Fitting a nanobody to a helical patch of aromatic and basic residues

The site on this reverse transcriptase zinc-binding domain-containing protein from Glycine subgenus Soja poses a mixed chemical problem. Its mostly helical surface sets tryptophans and phenylalanines beside arginines and lysine, so a binder has to cover greasy rings while accommodating positive charges.

The target sequence: MEGAAAVTQEDCFAKLWSIKVPSKIAIFAWRLIRDRLPTRHKLQRRQVQVADTSCPLCRVEEENAGHLFFHCSKIQPLWWEAMSWINLKGAAPLTPKMNFNQHMGLQVDGVRSNRWQCWWLALTWSIWKTRNSIVFSNASFDANKVFEDAIFILWTWLRNYEKGFTEHFNYWSSNIRQSFCTTRGLL

The starting nanobody: EVQLVESGGGLVQPGGSLRLSCAASGYAVSDRFNGWYRQAPGKGREFVAAIGDDGYIRYADSVKGRFTISRDNSKNTVYLQMNSLRAEDTAVYYCAAIDDDYDFTEYWGQGTQVTVSS

Folding the sequences together gives this model.
């Protein structure tokens, strides 16, 4: 994936605000791509007392946003699965901003790019919610739940904001791979 | 206990100006996303303008060039300067803050009515 470094901060935020999702999701993503989320590494750098800076998911590496959302061994399989839906391959960029720019700038024939853009937001949001439930509510990491919650919240956004989207969740989610592709016949 | 109190609404003629104020308490306006939204009768709430903790500013296309968001950290207040007002700007205007620590909880004021009519 190339081209992420060419997008200016203003273009990046303009793209983000064009995506049809709830405002809180856009604001979350804005904080993510600016590296302003309160991860354990970030809090330690701000001299906030943090007893343990390790990633609460894998408990091996330091928690920063690039690790938590994209490089953590507990998280990477989720991205590999989703990228297989659109036959996308490649290493994840180091930073959240570069990752955002790569995925938002994808030009892949036969892919519903608006839905893929919303998916990036749904999955990152689901990861953040799971991370917070582990840190603050003693929840256990459950990769299937992270993924299923992301699929469900994506479905709610499509139902609310995409004109003509009327599919029931169970049918839509059982065919999730095909939801991101434009190869369906329109007659 | 975040609280937001809007003021400055009223009746104004087309082409006129108003300045809305949002007095905030329970947080520093410099530390959070603050935004203005509006809701016309029978319609959904829509985004108008926002200012982030880093000073980044965003406007809805329908208000660009006419509206200006700003803040005064010493008064802990967010402003919306509205110029060249049109009938379609008639709405209840809401101030919002997003708690961006972890949950992105939305806090809303009670709203202030803006009416643009001749």

All structures and verdicts on binding here come from computed interfaces, and none has experimental support. Residues are numbered sequentially along each chain, without an antibody numbering scheme. Each round edits the template, the best design so far, and is judged against it.

1. What happens with F33→G in the binder's CDR1 loop and F104→Y in CDR3? Predicted affinity falls sharply. In the template, F33 lies against target W17, I27 and W30, while F104 nestles among target I27, F28, R31, L37 and W125. The variant cannot be placed reliably. Removing one ring and adding a hydroxyl to another in largely nonpolar surroundings could each be costly.

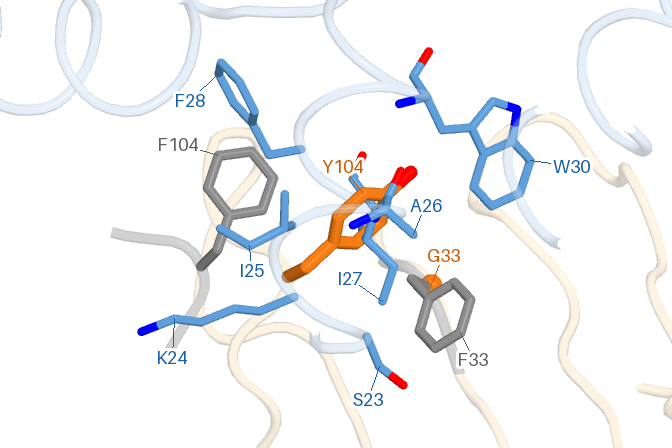
F104→Y and F33→G laid onto the template's pose near target I27, F28 and W30, with old side chains gray, new ones orange and target residues blue. These views use one predicted model apiece and draw its polar contacts as dashes; the text goes by what most predictions agree on, which may be fewer bonds.

2. How does F33→I fare alone? It is predicted to weaken binding greatly, again leaving no trustworthy pose. Isoleucine is still hydrophobic, so spanning target W17, I27 and W30 probably takes the breadth of a flat ring.

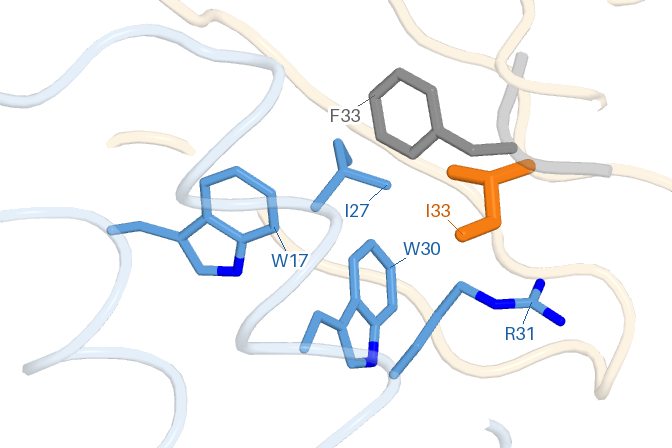
F33→I beside target W17, I27, W30 and R31.

3. What about D53→M with Y56→G, both in CDR2? This is expected to be a much weaker binder, and its placement is uncertain. Methionine cannot reproduce the salt bridge from D53 to target R31, and glycine has nothing to replace the ring of Y56 against target F13 and W30. Either loss could be responsible.

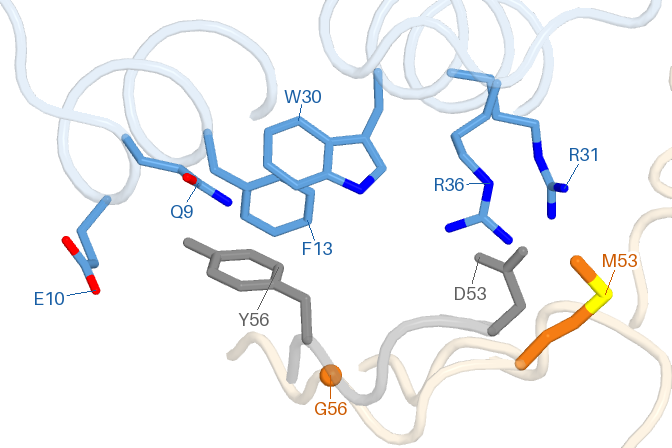
Y56→G and D53→M with target F13, W30 and R31.

4. Does D101→S in CDR3 make a difference? Predicted affinity is essentially unchanged, and the template stays. Aspartate and serine alike only graze target P38 and W128, so the charge here seems to contribute little.

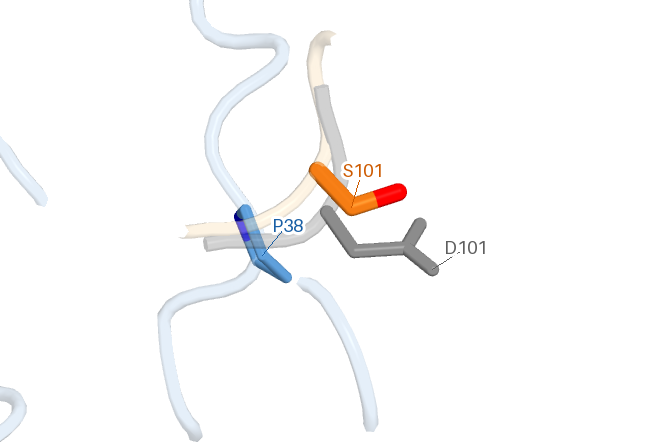
D101→S near target P38.

5. What comes of Y56→W and R58→K in CDR2, with E106→D in CDR3? Predicted binding holds about level, and the edits are set aside. W56 covers target F13 and W30 as tyrosine does, and K58 keeps arginine's contact with target W17 while adding F13. The shorter D106 no longer reaches target K24, at no evident net cost.

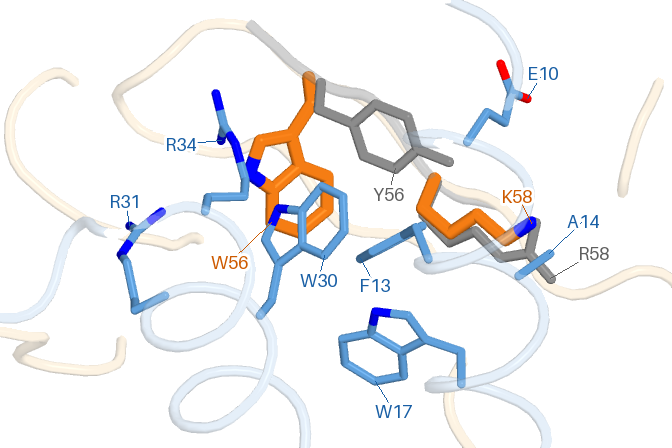
Y56→W and R58→K with target F13, W17 and W30.

6. And I98→T in CDR3? This is predicted to strengthen binding, and it becomes the template. Threonine rests against target I27 just as isoleucine does. Nearby, binder E106 takes over from framework Y37 in hydrogen bonding to target S23, and binder D100 loses its salt bridge to target R31. A smaller branched side chain may let the loop settle differently, though the contacts do not make the gain obvious.

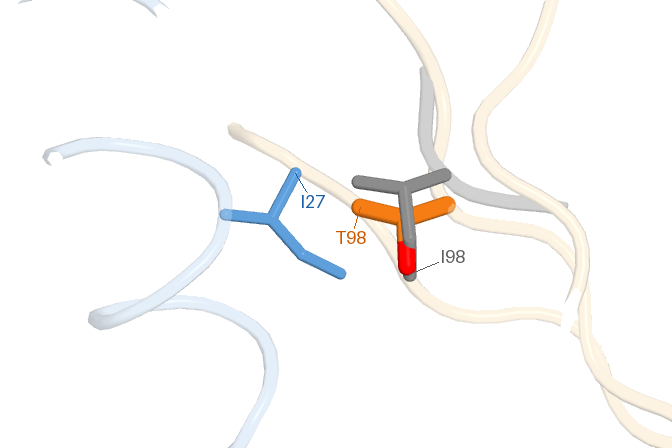
I98→T beside target I27.

7. What does D54→G do in CDR2? Predicted affinity drops steeply, and no dependable pose emerges. D54 leans on target W30 and R34 and forms a salt bridge with the latter. Glycine gives up that charge pairing and may also loosen the loop.

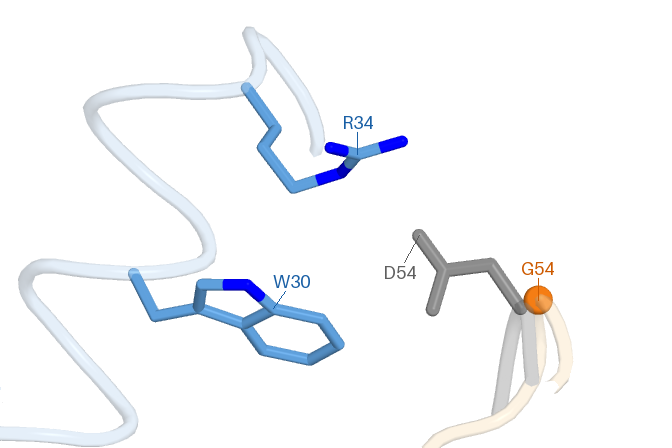
D54→G laid onto the template's pose, with target W30 and R34.

8. Suppose we combine Y56→R, D100→Q and Y102→R? The result is expected to bind about as well as the template, which stays. R56 keeps target F13 and W30, reaches Q9 and forms a salt bridge with E10. Q100 meets target I27 and R31, where aspartate only brushes R31. In CDR3, R102 retains the backbone hydrogen bonds to target W128 and N132 and the contact with F136, but gives up tyrosine's packing against P38, W128 and N132. Binder F33 also loses target W30, so gains and losses may cancel.

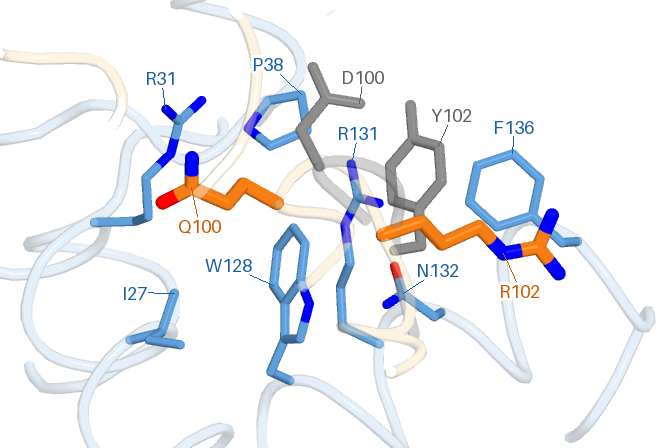
Y102→R and D100→Q with target I27, R31, W128, N132 and F136.

9. How do Y56→K, D100→Y and F104→L fare together? They are predicted to weaken binding severely, with no reliable placement on the target. The binder trades away the rings at 56 and 104, which cover target W30 and the pocket around F28, and adds bulk beside target R31. This round cannot apportion the blame.

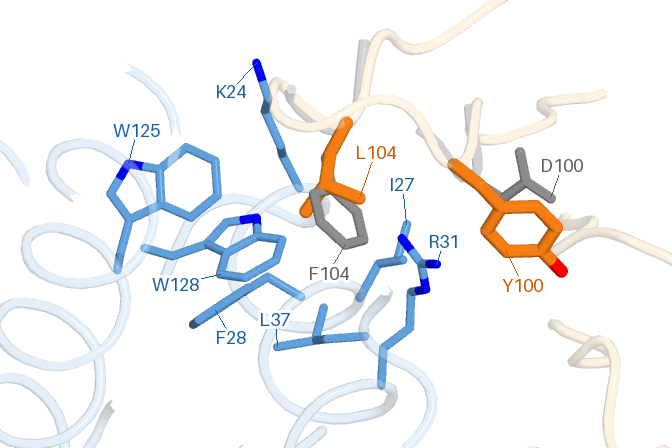
F104→L and D100→Y with target I27, F28, R31 and W125.

10. What follows from Y56→W with E106→Y? A far weaker binder is expected. W56 shifts from target F13 and W30 to F13 and W17. Y106 still touches target K24 but lacks glutamate's negative charge and its hydrogen bond to S23, and a restored salt bridge from binder D100 to target R31 does not compensate. Since W56 is tolerated in round 5, Y106 is the likelier cause, though the backgrounds differ.

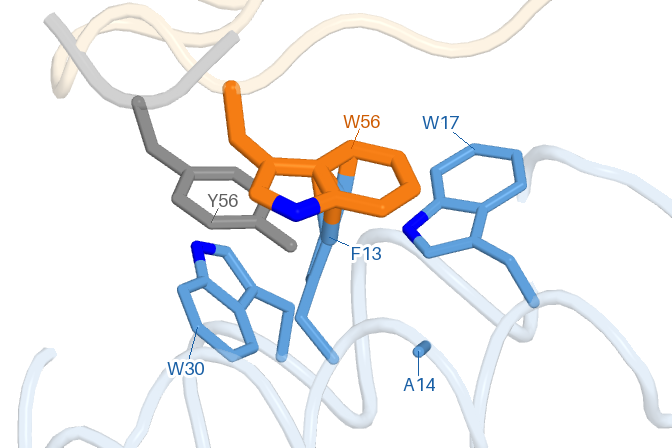
Y56→W with target F13, W17 and W30.

11. What of Y56→S, Y102→N and D103→E? Predicted affinity falls a long way, and the pose is unresolved. Small polar groups replace the rings that cover target F13 and W30 on one side and P38, W128 and F136 on the other. Lengthening D103 might also disturb its salt bridge to target K129, and the effects cannot be separated.

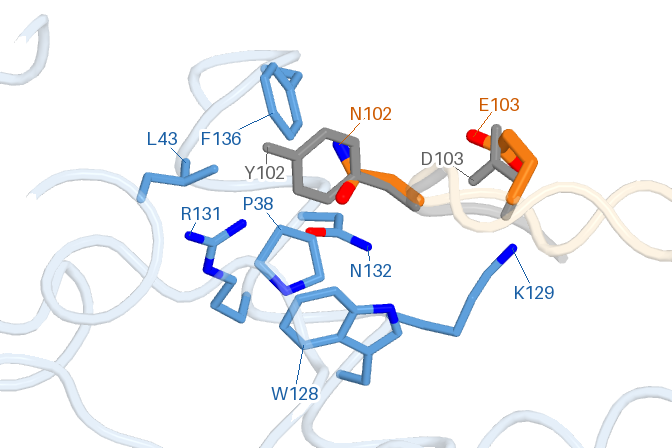
Y102→N and D103→E with target P38, W128, K129 and F136.

12. Where does Y102→D alone leave us? With a much weaker predicted binder. Aspartate touches only target N132, losing P38, W128, F136 and the backbone hydrogen bonds. Arginine keeps those bonds in round 8, which suggests that a large side chain reaching F136 helps seat the backbone.

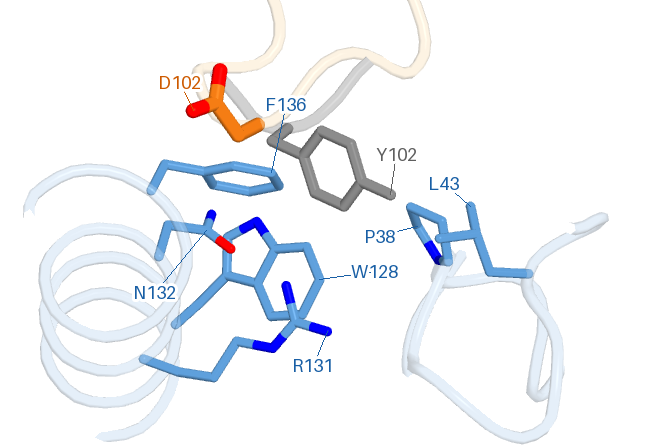
Y102→D with target P38, W128, N132 and F136.

13. And F104→L by itself? The edit is predicted to weaken binding substantially. Leucine keeps target F28 and picks up K24, but loses I27, R31, L37 and W125. A new backbone hydrogen bond from binder D103 to target K24 does not make up for this. The pocket apparently needs the size and shape of the phenyl ring.

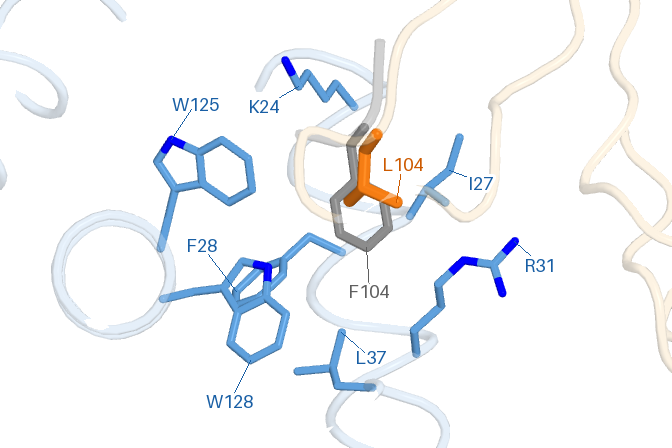
F104→L with target K24, F28, L37 and W125.

14. What do A28→T in CDR1, R58→K and T98→V bring? Predicted affinity falls. Binder position 28 stays clear of the target, and K58 merely skims target F13 and A14 where arginine lies against W17. V98 still meets target I27 but lacks threonine's hydroxyl. The lost W17 contact or the lost hydroxyl could account for the decline.

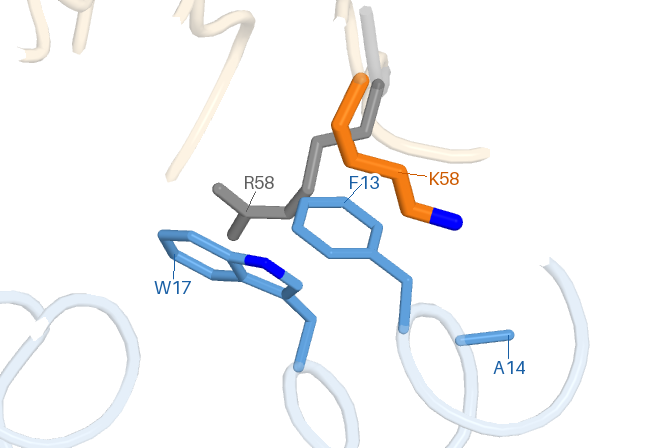
R58→K with target F13, A14 and W17.

15. How does T98→N compare? It is expected to be a weaker binder. Asparagine also contacts target I27, so the contacts offer no explanation. With isoleucine and asparagine each trailing threonine, the position may prefer a compact branched shape with some polarity.

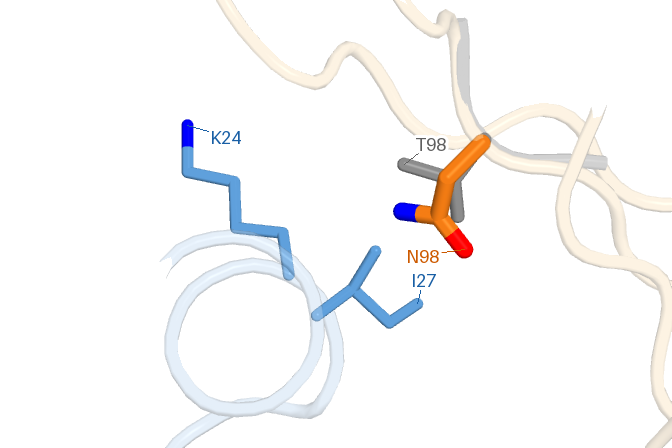
T98→N near target K24 and I27.

16. What happens when G52→A in CDR2 accompanies D101→S? Predicted affinity rises, and both edits enter the template. A52, like glycine, only brushes target W30, and neither residue at 101 holds a lasting contact. D101→S alone is neutral in round 4, on an earlier template, which hints that alanine helps, perhaps by stiffening the loop. The contacts cannot confirm it.

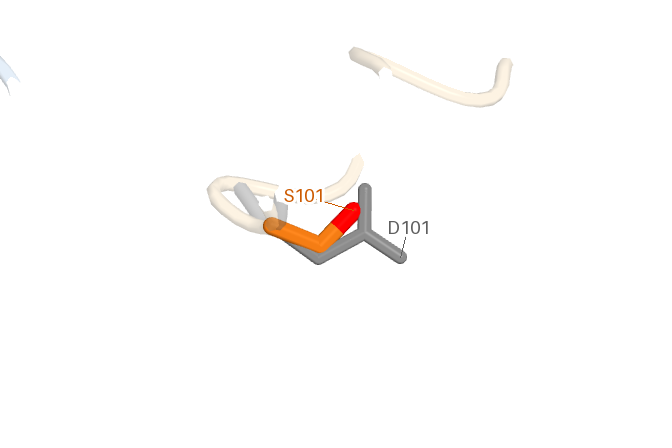
D101→S, with no target residue close enough to be drawn.

17. What about A28→T and R32→W in CDR1, with D100→L? Together they are predicted to strengthen binding greatly, and all three are carried forward. Binder positions 28 and 32 make no persistent target contact before or after. L100 lies against target R31, as aspartate does in the template, while binder Y56 loses target F13. Leucine may suit the hydrocarbon stem of the arginine, and W32 may shape its loop, but the contacts leave the gain unexplained and no edit can claim it alone.

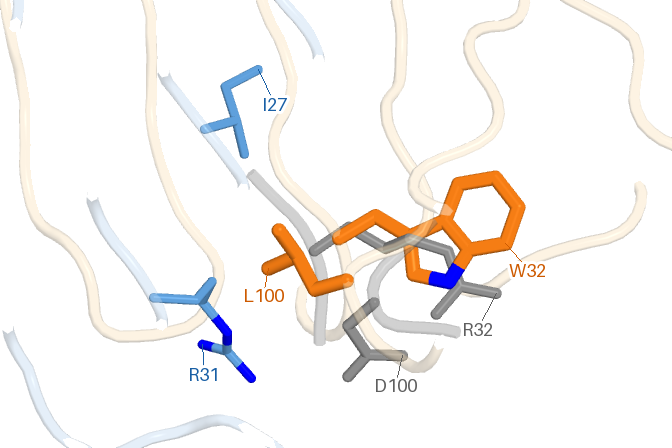
D100→L and R32→W with target I27 and R31.

18. How does the template take F33→L with F104→L? Predicted affinity falls sharply, so the template stays. L33 keeps target I27 and W30 but misses W17, while L104 touches K24, I27 and F28 but misses R31, L37 and W125. Some contacts form elsewhere, but binder D53 loses its salt bridge to target R31 and Y102 its backbone bond to target N132. As in round 13, leucine seems to underfill the pocket at 104.

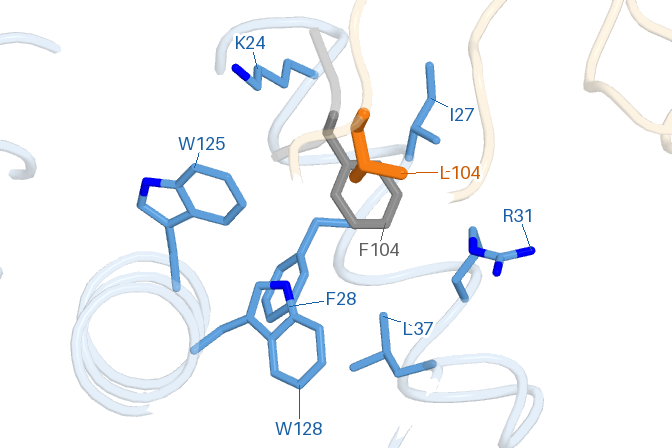
F104→L with target K24, I27, F28, L37 and W125.

The best design is that of round 17, carrying A28→T, R32→W, G52→A, I98→T, D100→L and D101→S. It has a confidently modelled interface and is expected to be a far stronger binder than the start.

Its sequence: EVQLVESGGGLVQPGGSLRLSCAASGYTVSDWFNGWYRQAPGKGREFVAAIADDGYIRYADSVKGRFTISRDNSKNTVYLQMNSLRAEDTAVYYCAATDLSYDFTEYWGQGTQVTVSS

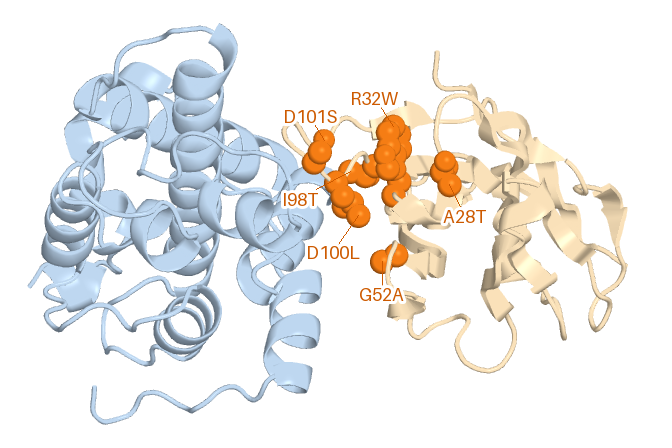
The whole final complex, with the target pale blue, the binder pale orange and side chains that differ from the start as orange spheres.

What, then, does this target want? The predictions favor phenylalanine at binder position 33, across target W17, I27 and W30, and at 104, in the pocket lined by F28, L37 and W125. They favor a large side chain at 102, with tyrosine covering target P38, W128 and F136 while its backbone bonds to W128 and N132. Around these anchors they favor binder D54 paired with target R34 and, on less direct evidence, D53 with R31, R58 against W17, and E106 beside S23 and K24. Binder position 56 accepts tyrosine, tryptophan or arginine against target W30, at least in some combinations. Threonine is preferred at 98, while A52, S101, T28, W32 and L100 are supported only in the groups that introduce them. The predictions argue against aliphatic replacements for the two phenylalanines, a short side chain at 102, glycine at 54 and, more tentatively, a bulky ring at 106.